Designing a nanobody against a Rhodospirillales DUF3572 protein

The target is a DUF3572 domain-containing protein from Rhodospirillales, possibly just one domain of it.

Target sequence: MTPESAETVALKALAFIAADSDELERLLARTGLTPETLRSQAGDPALLGGVLDFLLEQDDRLLAFCQDAGLAPEETTRARSRLPGGAGEMVLP

Starting binder, a 114-residue nanobody: QVQLVESGGGLVQVGGSLRLSCVVSGSIDDILLMGWYRQAPGKRREMVADIFGGGYTAYAGSVKGRFTISRDNAKKTSYLQMNNVKPEDTGVYYCRLIDGKEYWGQGTQVTVSS

Computed backbone of the complex, before any changes:
């Protein structure tokens, strides 16, 4: 069975964050995104990478998302690595 | 299958009020945002208001202070309260939903008359 795509994981993460106005505001502040860019460019891979970066910065945030989405934490990390900026931000082997 | 059904459109006098509703039916995972767009004859469809899953809102400048978007998560419904309507508010109003995919309703006509 093919695991969920990196884009799909990131979109679920964005919706999870947006379900809490305080967390959404923190995402916007942390990433520099605007409601306009979310409205028009939610499917953009670079935007989605930034959403996963925000999620991965705090363990409690990551665990809450994984419980909600039925995903293992490593699936989120793998999804980040497959989106723009992921390889450049990771320690290469 | 996801469907969006708008209601509440009709004729309203300048300066009056009207409330539009959009009900989501079908199975849907996680809603990023719901929104309202409008299209006047001969013009492009334009954004009016957005509301995100947790209640964060954004408005077009032309309606800010006059329109209020809200949602009822239990009923899977968004509302657009239109106050102090103007002739330029006339058009077909479309409900929009994004959950990773984009969905549109069929639209509801709003006509502002003097």
């Amino acid at each position: 069975m093919t695991p969920e795509s990196a884009e799909t994981v990131a979109l679920k993460a964005l919706a999870f964050i947006a379900a809490d106005s305080d967390e959404l505001e923190r995402l916007l502040a942390r990433t520099g995104l605007t409601p306009e860019t979310l409205r028009s460019q939610a499917g953009d891979p670079a935007l989605l990478g930034g959403v996963l970066d925000f999620l991965l910065e705090q363990d409690d945030r990551l665990l809450a998302f994984c419980q909600d989405a039925g995903l293992a934490p490593e699936e989120t990390t793998r999804a980040r690595s497959r989106l723009p900026g992921g390889a450049g931000e990771m320690v290469l082997p | 299958q996801v469907q969006l059904v708008e209601s509440g459109g009709g004729l309203v006098q300048v300066g009056g009020s009207l409330r539009l509703s959009c009900v989501v039916s079908g199975s849907i995972d996680d809603i990023l945002l719901m929104g309202w767009y409008r299209q006047a004859p001969g013009k492009r469809r334009e954004m009016v208001a957005d509301i995100f899953g947790g209640g964060y809102t954004a408005y077009a400048g032309s309606v800010k202070g006059r329109f209020t978007i809200s949602r009822d998560n239990a009923k899977k419904t968004s509302y657009l309260q239109m106050n102090n309507v103007k002739p330029e508010d006339t058009g077909v109003y479309y409900c929009r939903l994004i959950d990773g995919k984009e969905y549109w309703g069929q639209g509801t006509q709003v006509t502002v008359s003097s």

The starting design sits against a largely helical surface. Binder L33, M47 and D50 gather around target R39, with D50 forming a salt bridge and binder R96 hydrogen bonding to its backbone. In CDR2, F52 and Y56 cover a patch that includes target L24 and P35, while the backbone at G54 and Y56 hydrogen bonds to target S21. In CDR1, L32 rests on target L14.

Every structure and outcome here comes from computer prediction, and none is measured. Mutations are always in the binder, and residues are numbered sequentially along each chain, without an antibody numbering scheme. Each variant is built on the best design so far and compared with it.

1. L32 lies against target L14, and G53 in CDR2 grazes target A18 and A19. Is L32F with G53S likely to strengthen binding?

Prediction: No, it probably weakens it. The variant has no reliable docked position, so its contacts are unknown. Both side chains grow, which may crowd the target surface. The starting design stays.

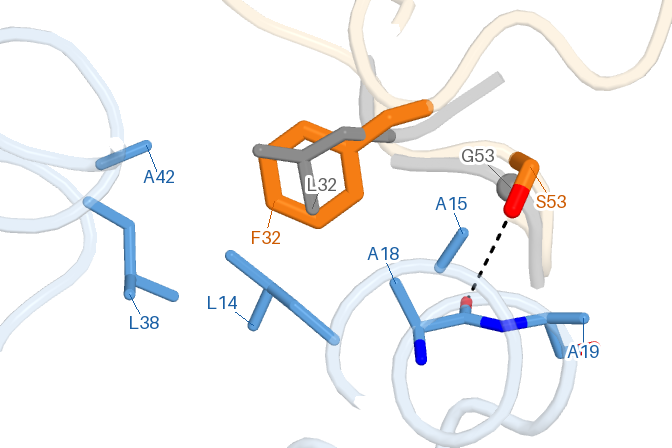
L32F and G53S near target L14, A15, A18 and A19, with old side chains gray, new ones orange and target residues blue. Dashes in these pictures mark polar contacts in a single prediction; the text follows the consensus of the predictions, so the two can differ.

2. In CDR3, D99 has no stable target contact and G100 only brushes target L11. How does predicted binding shift, if at all, with D99S and G100D?

Prediction: It shifts sharply upward. D100 packs against target K12, and S99 lightly touches target L11, K12 and A15. Binder D30 gains target F16 and L32 gains A15, although CDR2 loses its packing on A18 and hydrogen bonds to S21. Moving the negative charge next to a lysine plausibly helps, but the two effects cannot be separated here. Both mutations carry forward.

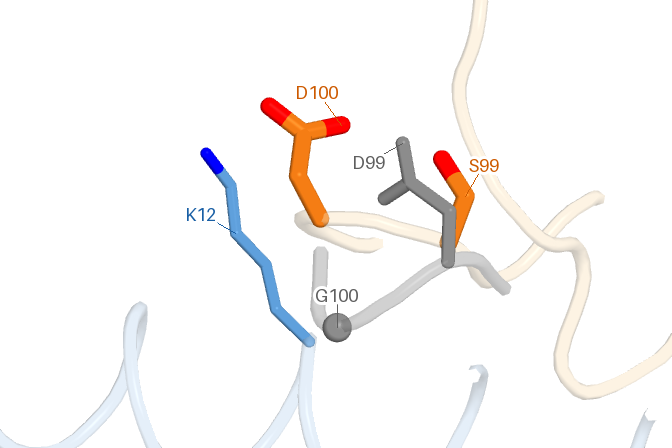
G100D and D99S beside target K12, with the old binder overlaid on the new pose.

3. L33 in CDR1 packs on target R39, and G54 shares a backbone hydrogen bond with target A18. If you tried L33F with G54Q, what would you anticipate?

Prediction: A steep decline in binding. F33 reaches target L38 as well as R39, and Q54 hydrogen bonds to the backbone of target A19. However, binder M47 and R96 lose their hold on R39, perhaps displaced by the ring. Neither mutation is kept.

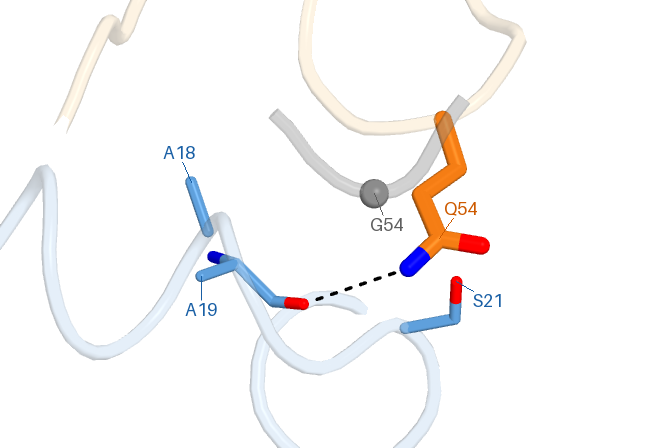
G54Q beside target A18, A19 and S21.

4. Now L33F comes alone, replacing the leucine against target R39. Can this variant out-bind the best design so far?

Prediction: No, it falls far short. F33 still meets R39, but binder D30 leaves target A15 and F16, and D100 leaves target K12. The larger side chain seems to disturb the fit well beyond its own site, so L33 stays.

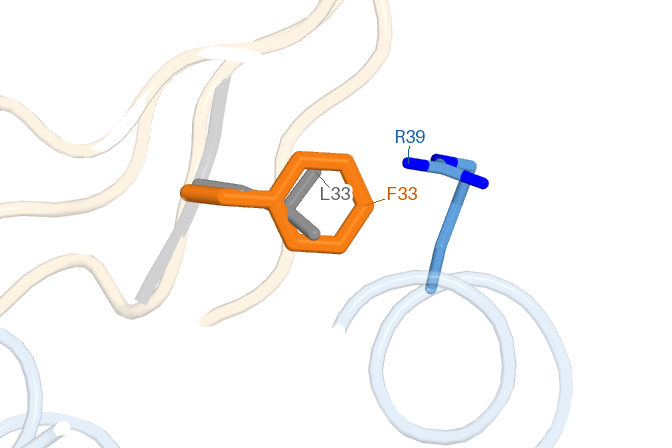
L33F next to target R39.

5. L33F again changes a contact with target R39, this time alongside E102V at a CDR3 position with no steady target contact. Would the pair be worth keeping?

Prediction: No, binding declines heavily with it. No dependable complex emerges. L33F is already unfavorable alone, and E102V does not rescue it.

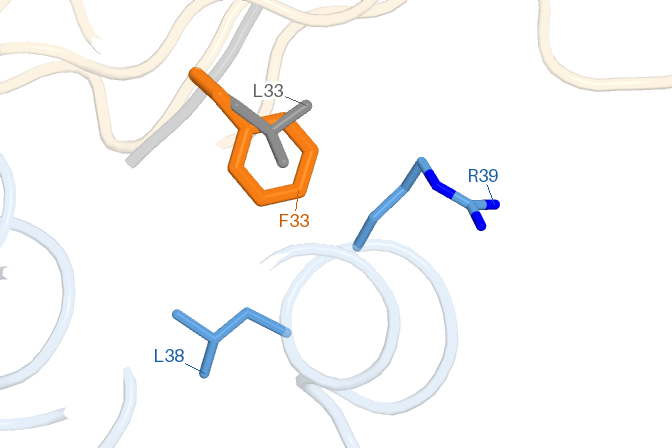
L33F near target L38 and R39.

6. L32 now packs on target L14 and A15, and D100 on target K12. Is L32V with D100R likely to strengthen binding?

Prediction: No, it probably weakens it greatly. The model cannot place this binder with confidence. Valine may be too short to cover its patch, and arginine would bring a positive charge up to a lysine. Either could be responsible, and both are dropped.

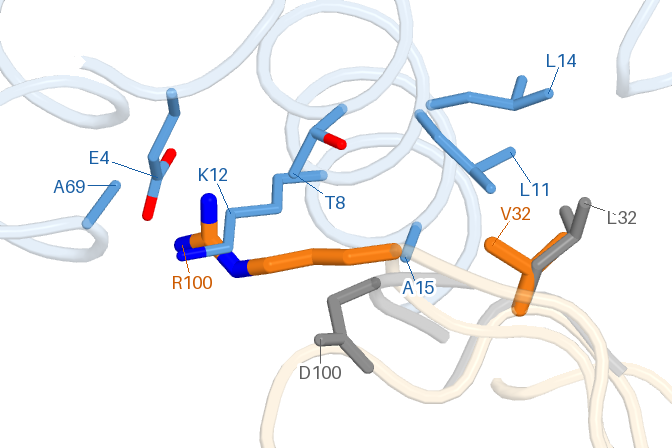
L32V and D100R overlaid on the earlier pose, near target K12, L14 and A15.

7. L33 contacts target R39, and D100 contacts target K12. What happens to predicted binding with L33W and D100H?

Prediction: It shifts far downward, and the docking becomes uncertain. Tryptophan is even bulkier than phenylalanine, while histidine removes the negative charge near K12. Both are plausible causes, and neither is kept.

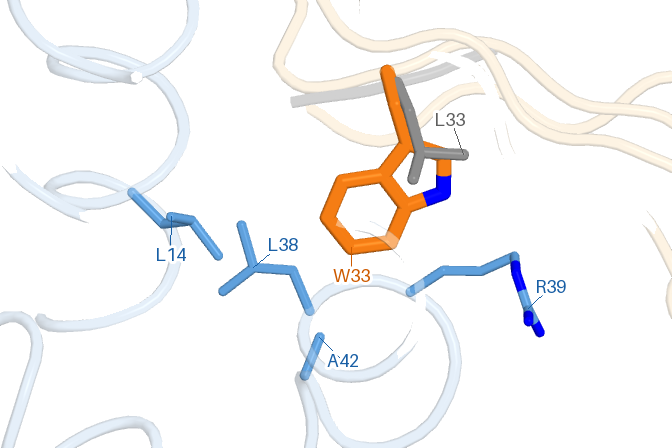
L33W among target L14, L38, R39 and A42.

8. D29 in CDR1 just reaches target K12, while L32 sits on target L14 and A15. What would you anticipate from D29E with L32R?

Prediction: A large decline in binding, with no trustworthy pose. D29E preserves charge, whereas L32R puts a long, charged side chain on a nonpolar patch. That makes L32R the likelier cause, though it is not isolated. The pair is discarded.

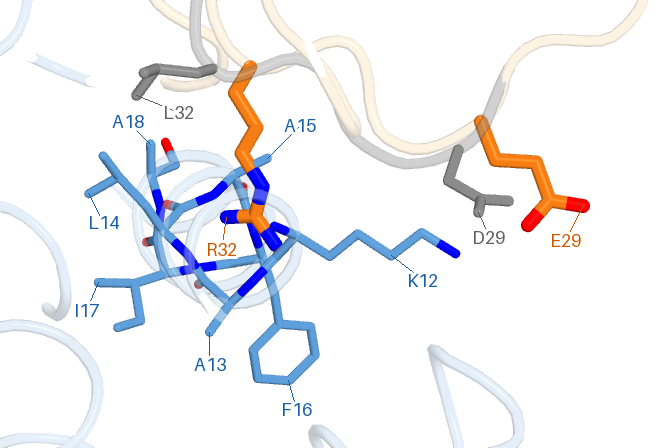
L32R and D29E overlaid on the earlier pose, near target K12, L14 and A15.

9. L33Y and D100H replace the residues that pack on target R39 and K12, respectively. Can this variant out-bind the best design so far?

Prediction: No, it falls well short and finds no convincing placement. Tyrosine is another aromatic in a spot that appears to suit leucine, but the loss of D100 could matter as much. Neither mutation stays.

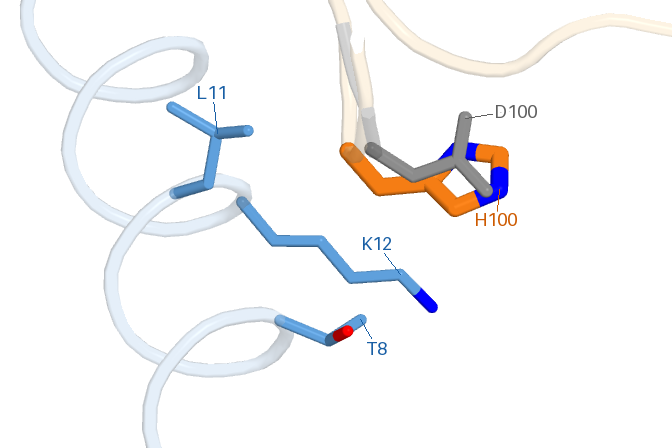
D100H overlaid on the earlier pose, beside target T8, L11 and K12.

10. S99 makes only glancing contact with target L11, K12 and A15. If S99F were adopted, would it be worth keeping?

Prediction: No, binding declines sharply with it. The binder shifts, and F99 merely skims target L11. Binder D30 loses target A15 and F16, and D100 loses K12. A lightly touching position evidently need not have room for a ring.

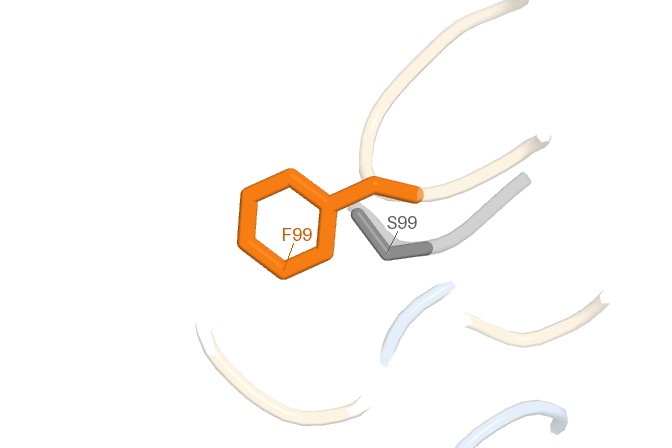
S99F, with no target residue near enough to be drawn.

11. D100H on its own replaces the aspartate against target K12. Is it likely to strengthen binding?

Prediction: No, it probably weakens it greatly. H100 finds no stable contact and the pose moves, pulling binder D30 off target A15 and F16 and L32 off A15. This suggests that D100, probably through its attraction to K12, helps hold CDR1 in place too. The aspartate stays.

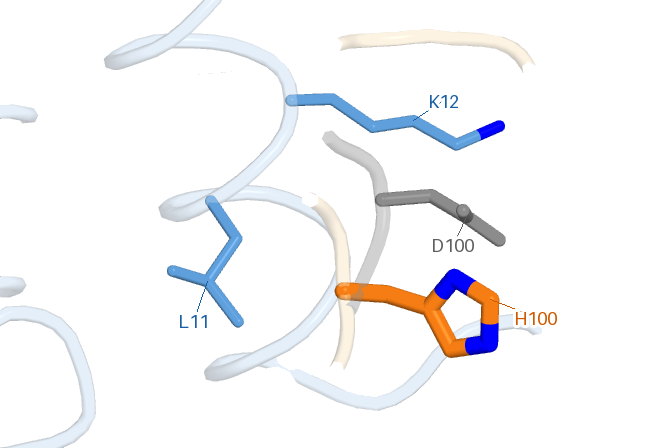
D100H near target L11 and K12.

12. D30 in CDR1 packs on target A15 and F16, close to the like charge of target D68. G54 bonds backbone to backbone with target A18. How does predicted binding shift with D30N and G54F?

Prediction: It shifts steeply downward, leaving no credible pose. Asparagine should ease the charge repulsion, so suspicion falls on the large ring replacing glycine. The pairing leaves this unproven, and both are dropped.

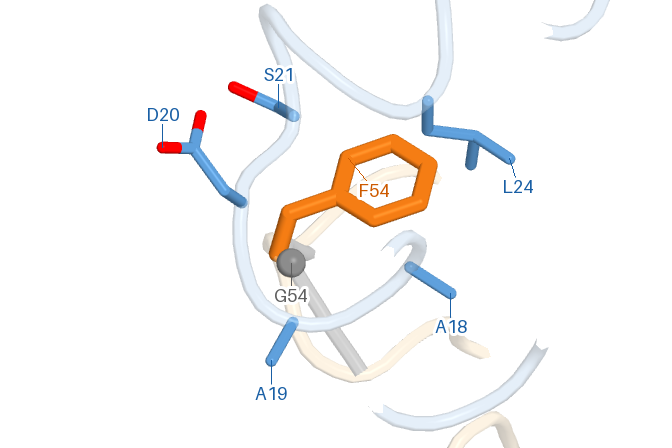
G54F overlaid on the earlier pose, near target A18, A19, S21 and L24.

13. F52 in CDR2 rests on target P35 and L38. If you tried F52I, what would you anticipate?

Prediction: An improvement in binding. I52 packs on target P35 and R39. Binder Y56 gains target L24 and a backbone hydrogen bond to R39, and binder A58 also meets R39. In exchange, M47 and R96 release R39, and G54 loses its bond to target A18. The compact, branched side chain may let CDR2 settle more snugly. F52I carries forward.

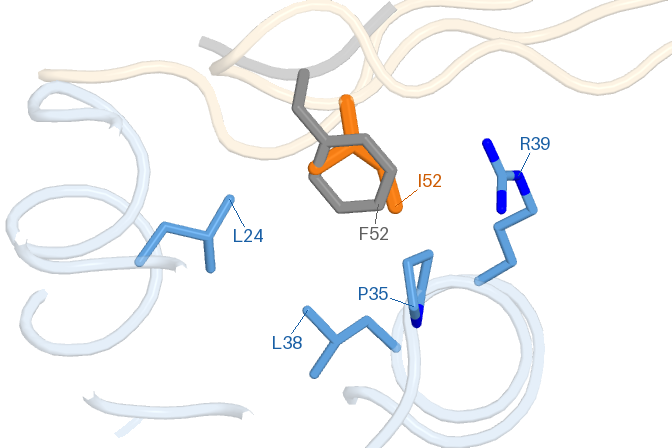
F52I among target L24, P35, L38 and R39.

14. D30 now touches target A15, F16 and A19, still near D68. Y56 covers target L24, L28 and P35 and hydrogen bonds to E25 and R39. Can D30M with Y56L out-bind the best design so far?

Prediction: No, it falls short. M30 retains only A15, and L56 only P35. Binder R96 regains the R39 backbone, but I98 loses target L11 and D100 loses K12. Leucine lacks tyrosine's broad ring and hydroxyl, which may explain part of the drop. Both mutations are set aside.

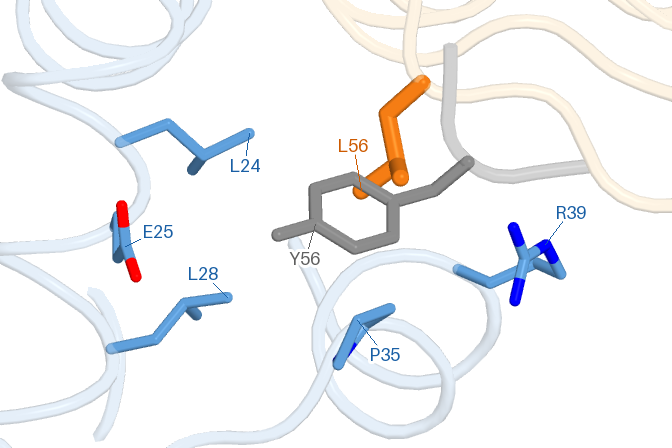
Y56L near target L24, E25, L28, P35 and R39.

15. I52 packs on target P35 and R39, and D100 on target K12. Would I52L with D100G be worth keeping?

Prediction: No, binding declines heavily with it. L52 keeps the same partners, while G100 only brushes target T8, L11 and K12. Binder D29 picks up K12 and G54 regains target A18, without making up the difference. Losing the aspartate is the likelier cause, given the result for D100H.

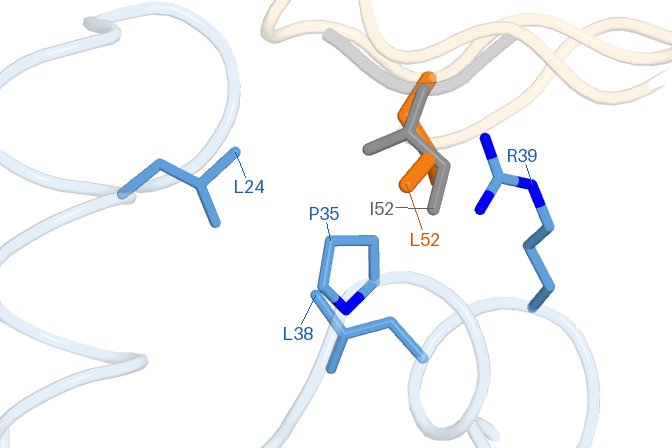
I52L beside target L24, P35, L38 and R39.

16. I52 meets target P35 and R39, while S99 lightly touches target L11 and K12. Is I52V with S99A likely to strengthen binding?

Prediction: No, it probably weakens it greatly. The changes remove just a methyl group and a hydroxyl, yet no reliable complex forms in the model. There are no contacts to explain why, and both original residues stay.

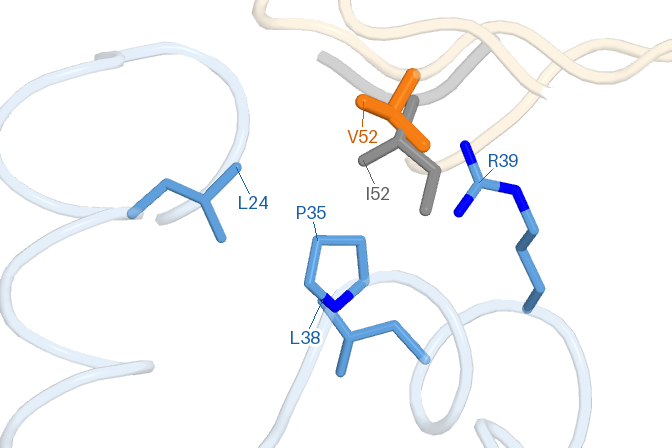
I52V overlaid on the earlier pose, near target L24, P35, L38 and R39.

17. D30 lies on target A15, F16 and A19 near the acidic D68, and G54 now only grazes target A18 and S21. How does predicted binding shift with D30H and G54Q?

Prediction: It shifts upward. H30 keeps all three packing partners and adds packing and a hydrogen bond with target D68. Q54 touches the target only lightly. Binder R96 regains the R39 backbone, while Y56 and A58 lose R39. Trading repulsion for a hydrogen bond is a plausible explanation, though Q54 may contribute. Both carry forward.

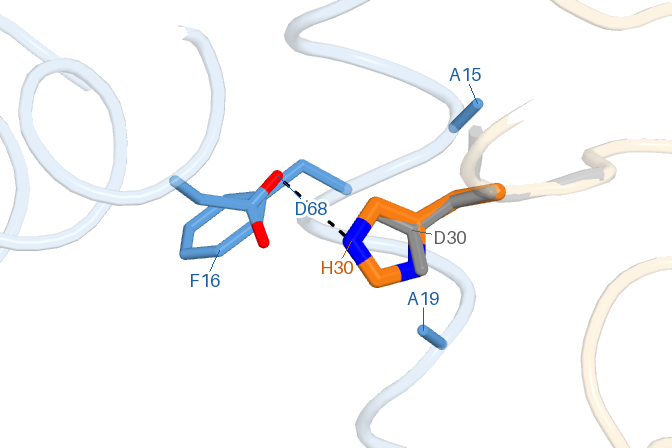
D30H beside target A15, F16, A19 and D68.

18. H30 packs on target A15, F16 and A19 and bonds to D68, while Q54 skims target A18, A19 and S21. What would you anticipate from H30D with Q54N?

Prediction: A large decline in binding. D30 loses A19 and the hydrogen bond, and again sets a negative charge near D68. N54 only grazes S21, though binder Y56 recovers its backbone bond to target R39. This supports histidine at position 30, without isolating it. H30 and Q54 stay.

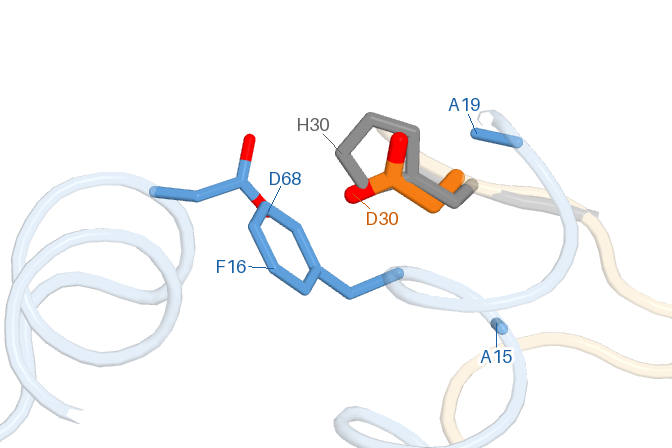
H30D beside target A15, F16, A19 and D68.

19. L32 packs on target L14 and A15, and G53 lightly touches target A18 and L24. Can L32Y with G53F out-bind the best design so far?

Prediction: No, it falls far short, and its placement is unresolved. Two new rings probably overfill this part of the interface, much as the smaller additions in variant 1 may have done. Neither is kept.

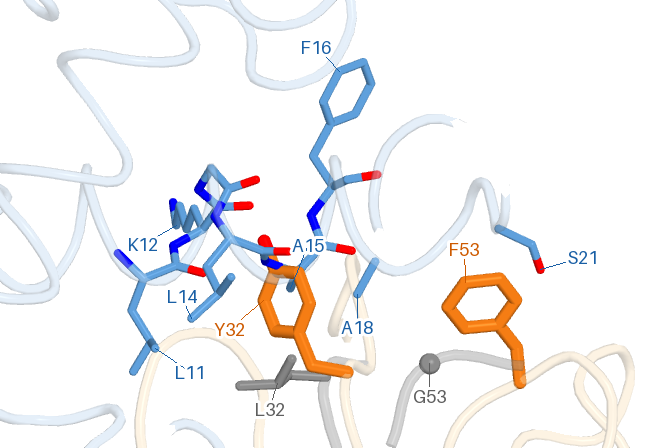
L32Y and G53F overlaid on the earlier pose, near target L14, A15, A18 and S21.

The best design overall is variant 17, carrying D30H, F52I, G54Q, D99S and G100D. Its interface is modelled with confidence, and it is predicted to bind far better than the starting design.

Final sequence: QVQLVESGGGLVQVGGSLRLSCVVSGSIDHILLMGWYRQAPGKRREMVADIIGQGYTAYAGSVKGRFTISRDNAKKTSYLQMNNVKPEDTGVYYCRLISDKEYWGQGTQVTVSS

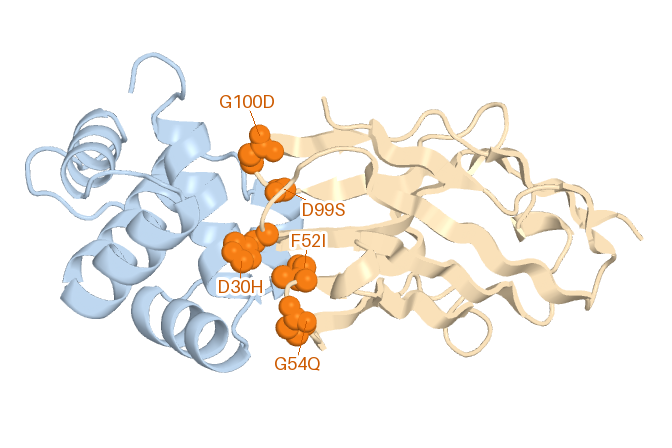
The whole final complex, with the target pale blue, the binder pale orange and side chains that differ from the start as orange spheres.

For this target, the predictions favor matched charges and closely fitted side chains. Target K12 suits an aspartate at binder position 100, with a small serine at 99 and I98 resting on target L11. Target D68 suits a hydrogen bond donor such as H30, which also covers target A15, F16 and A19. Target R39 is held by a salt bridge from binder D50, packing from L33 and a hydrogen bond from R96 to its backbone, though these positions differ in support: D50 and R96 are never varied.

On the nonpolar surfaces, the predictions favor leucine at binder position 32 against target L14 and A15, isoleucine at 52 against target P35, L38 and R39, and tyrosine at 56 across target L24, L28 and P35. Position 54 accommodates glutamine, and 53 remains glycine.

The clearest changes to avoid are phenylalanine at binder positions 33 or 99 and histidine at 100, each predicted to weaken binding on its own. Paired mutations also argue, less directly, against replacing L32 or Y56, enlarging G53, placing a ring at 54 or returning a negative charge to 30.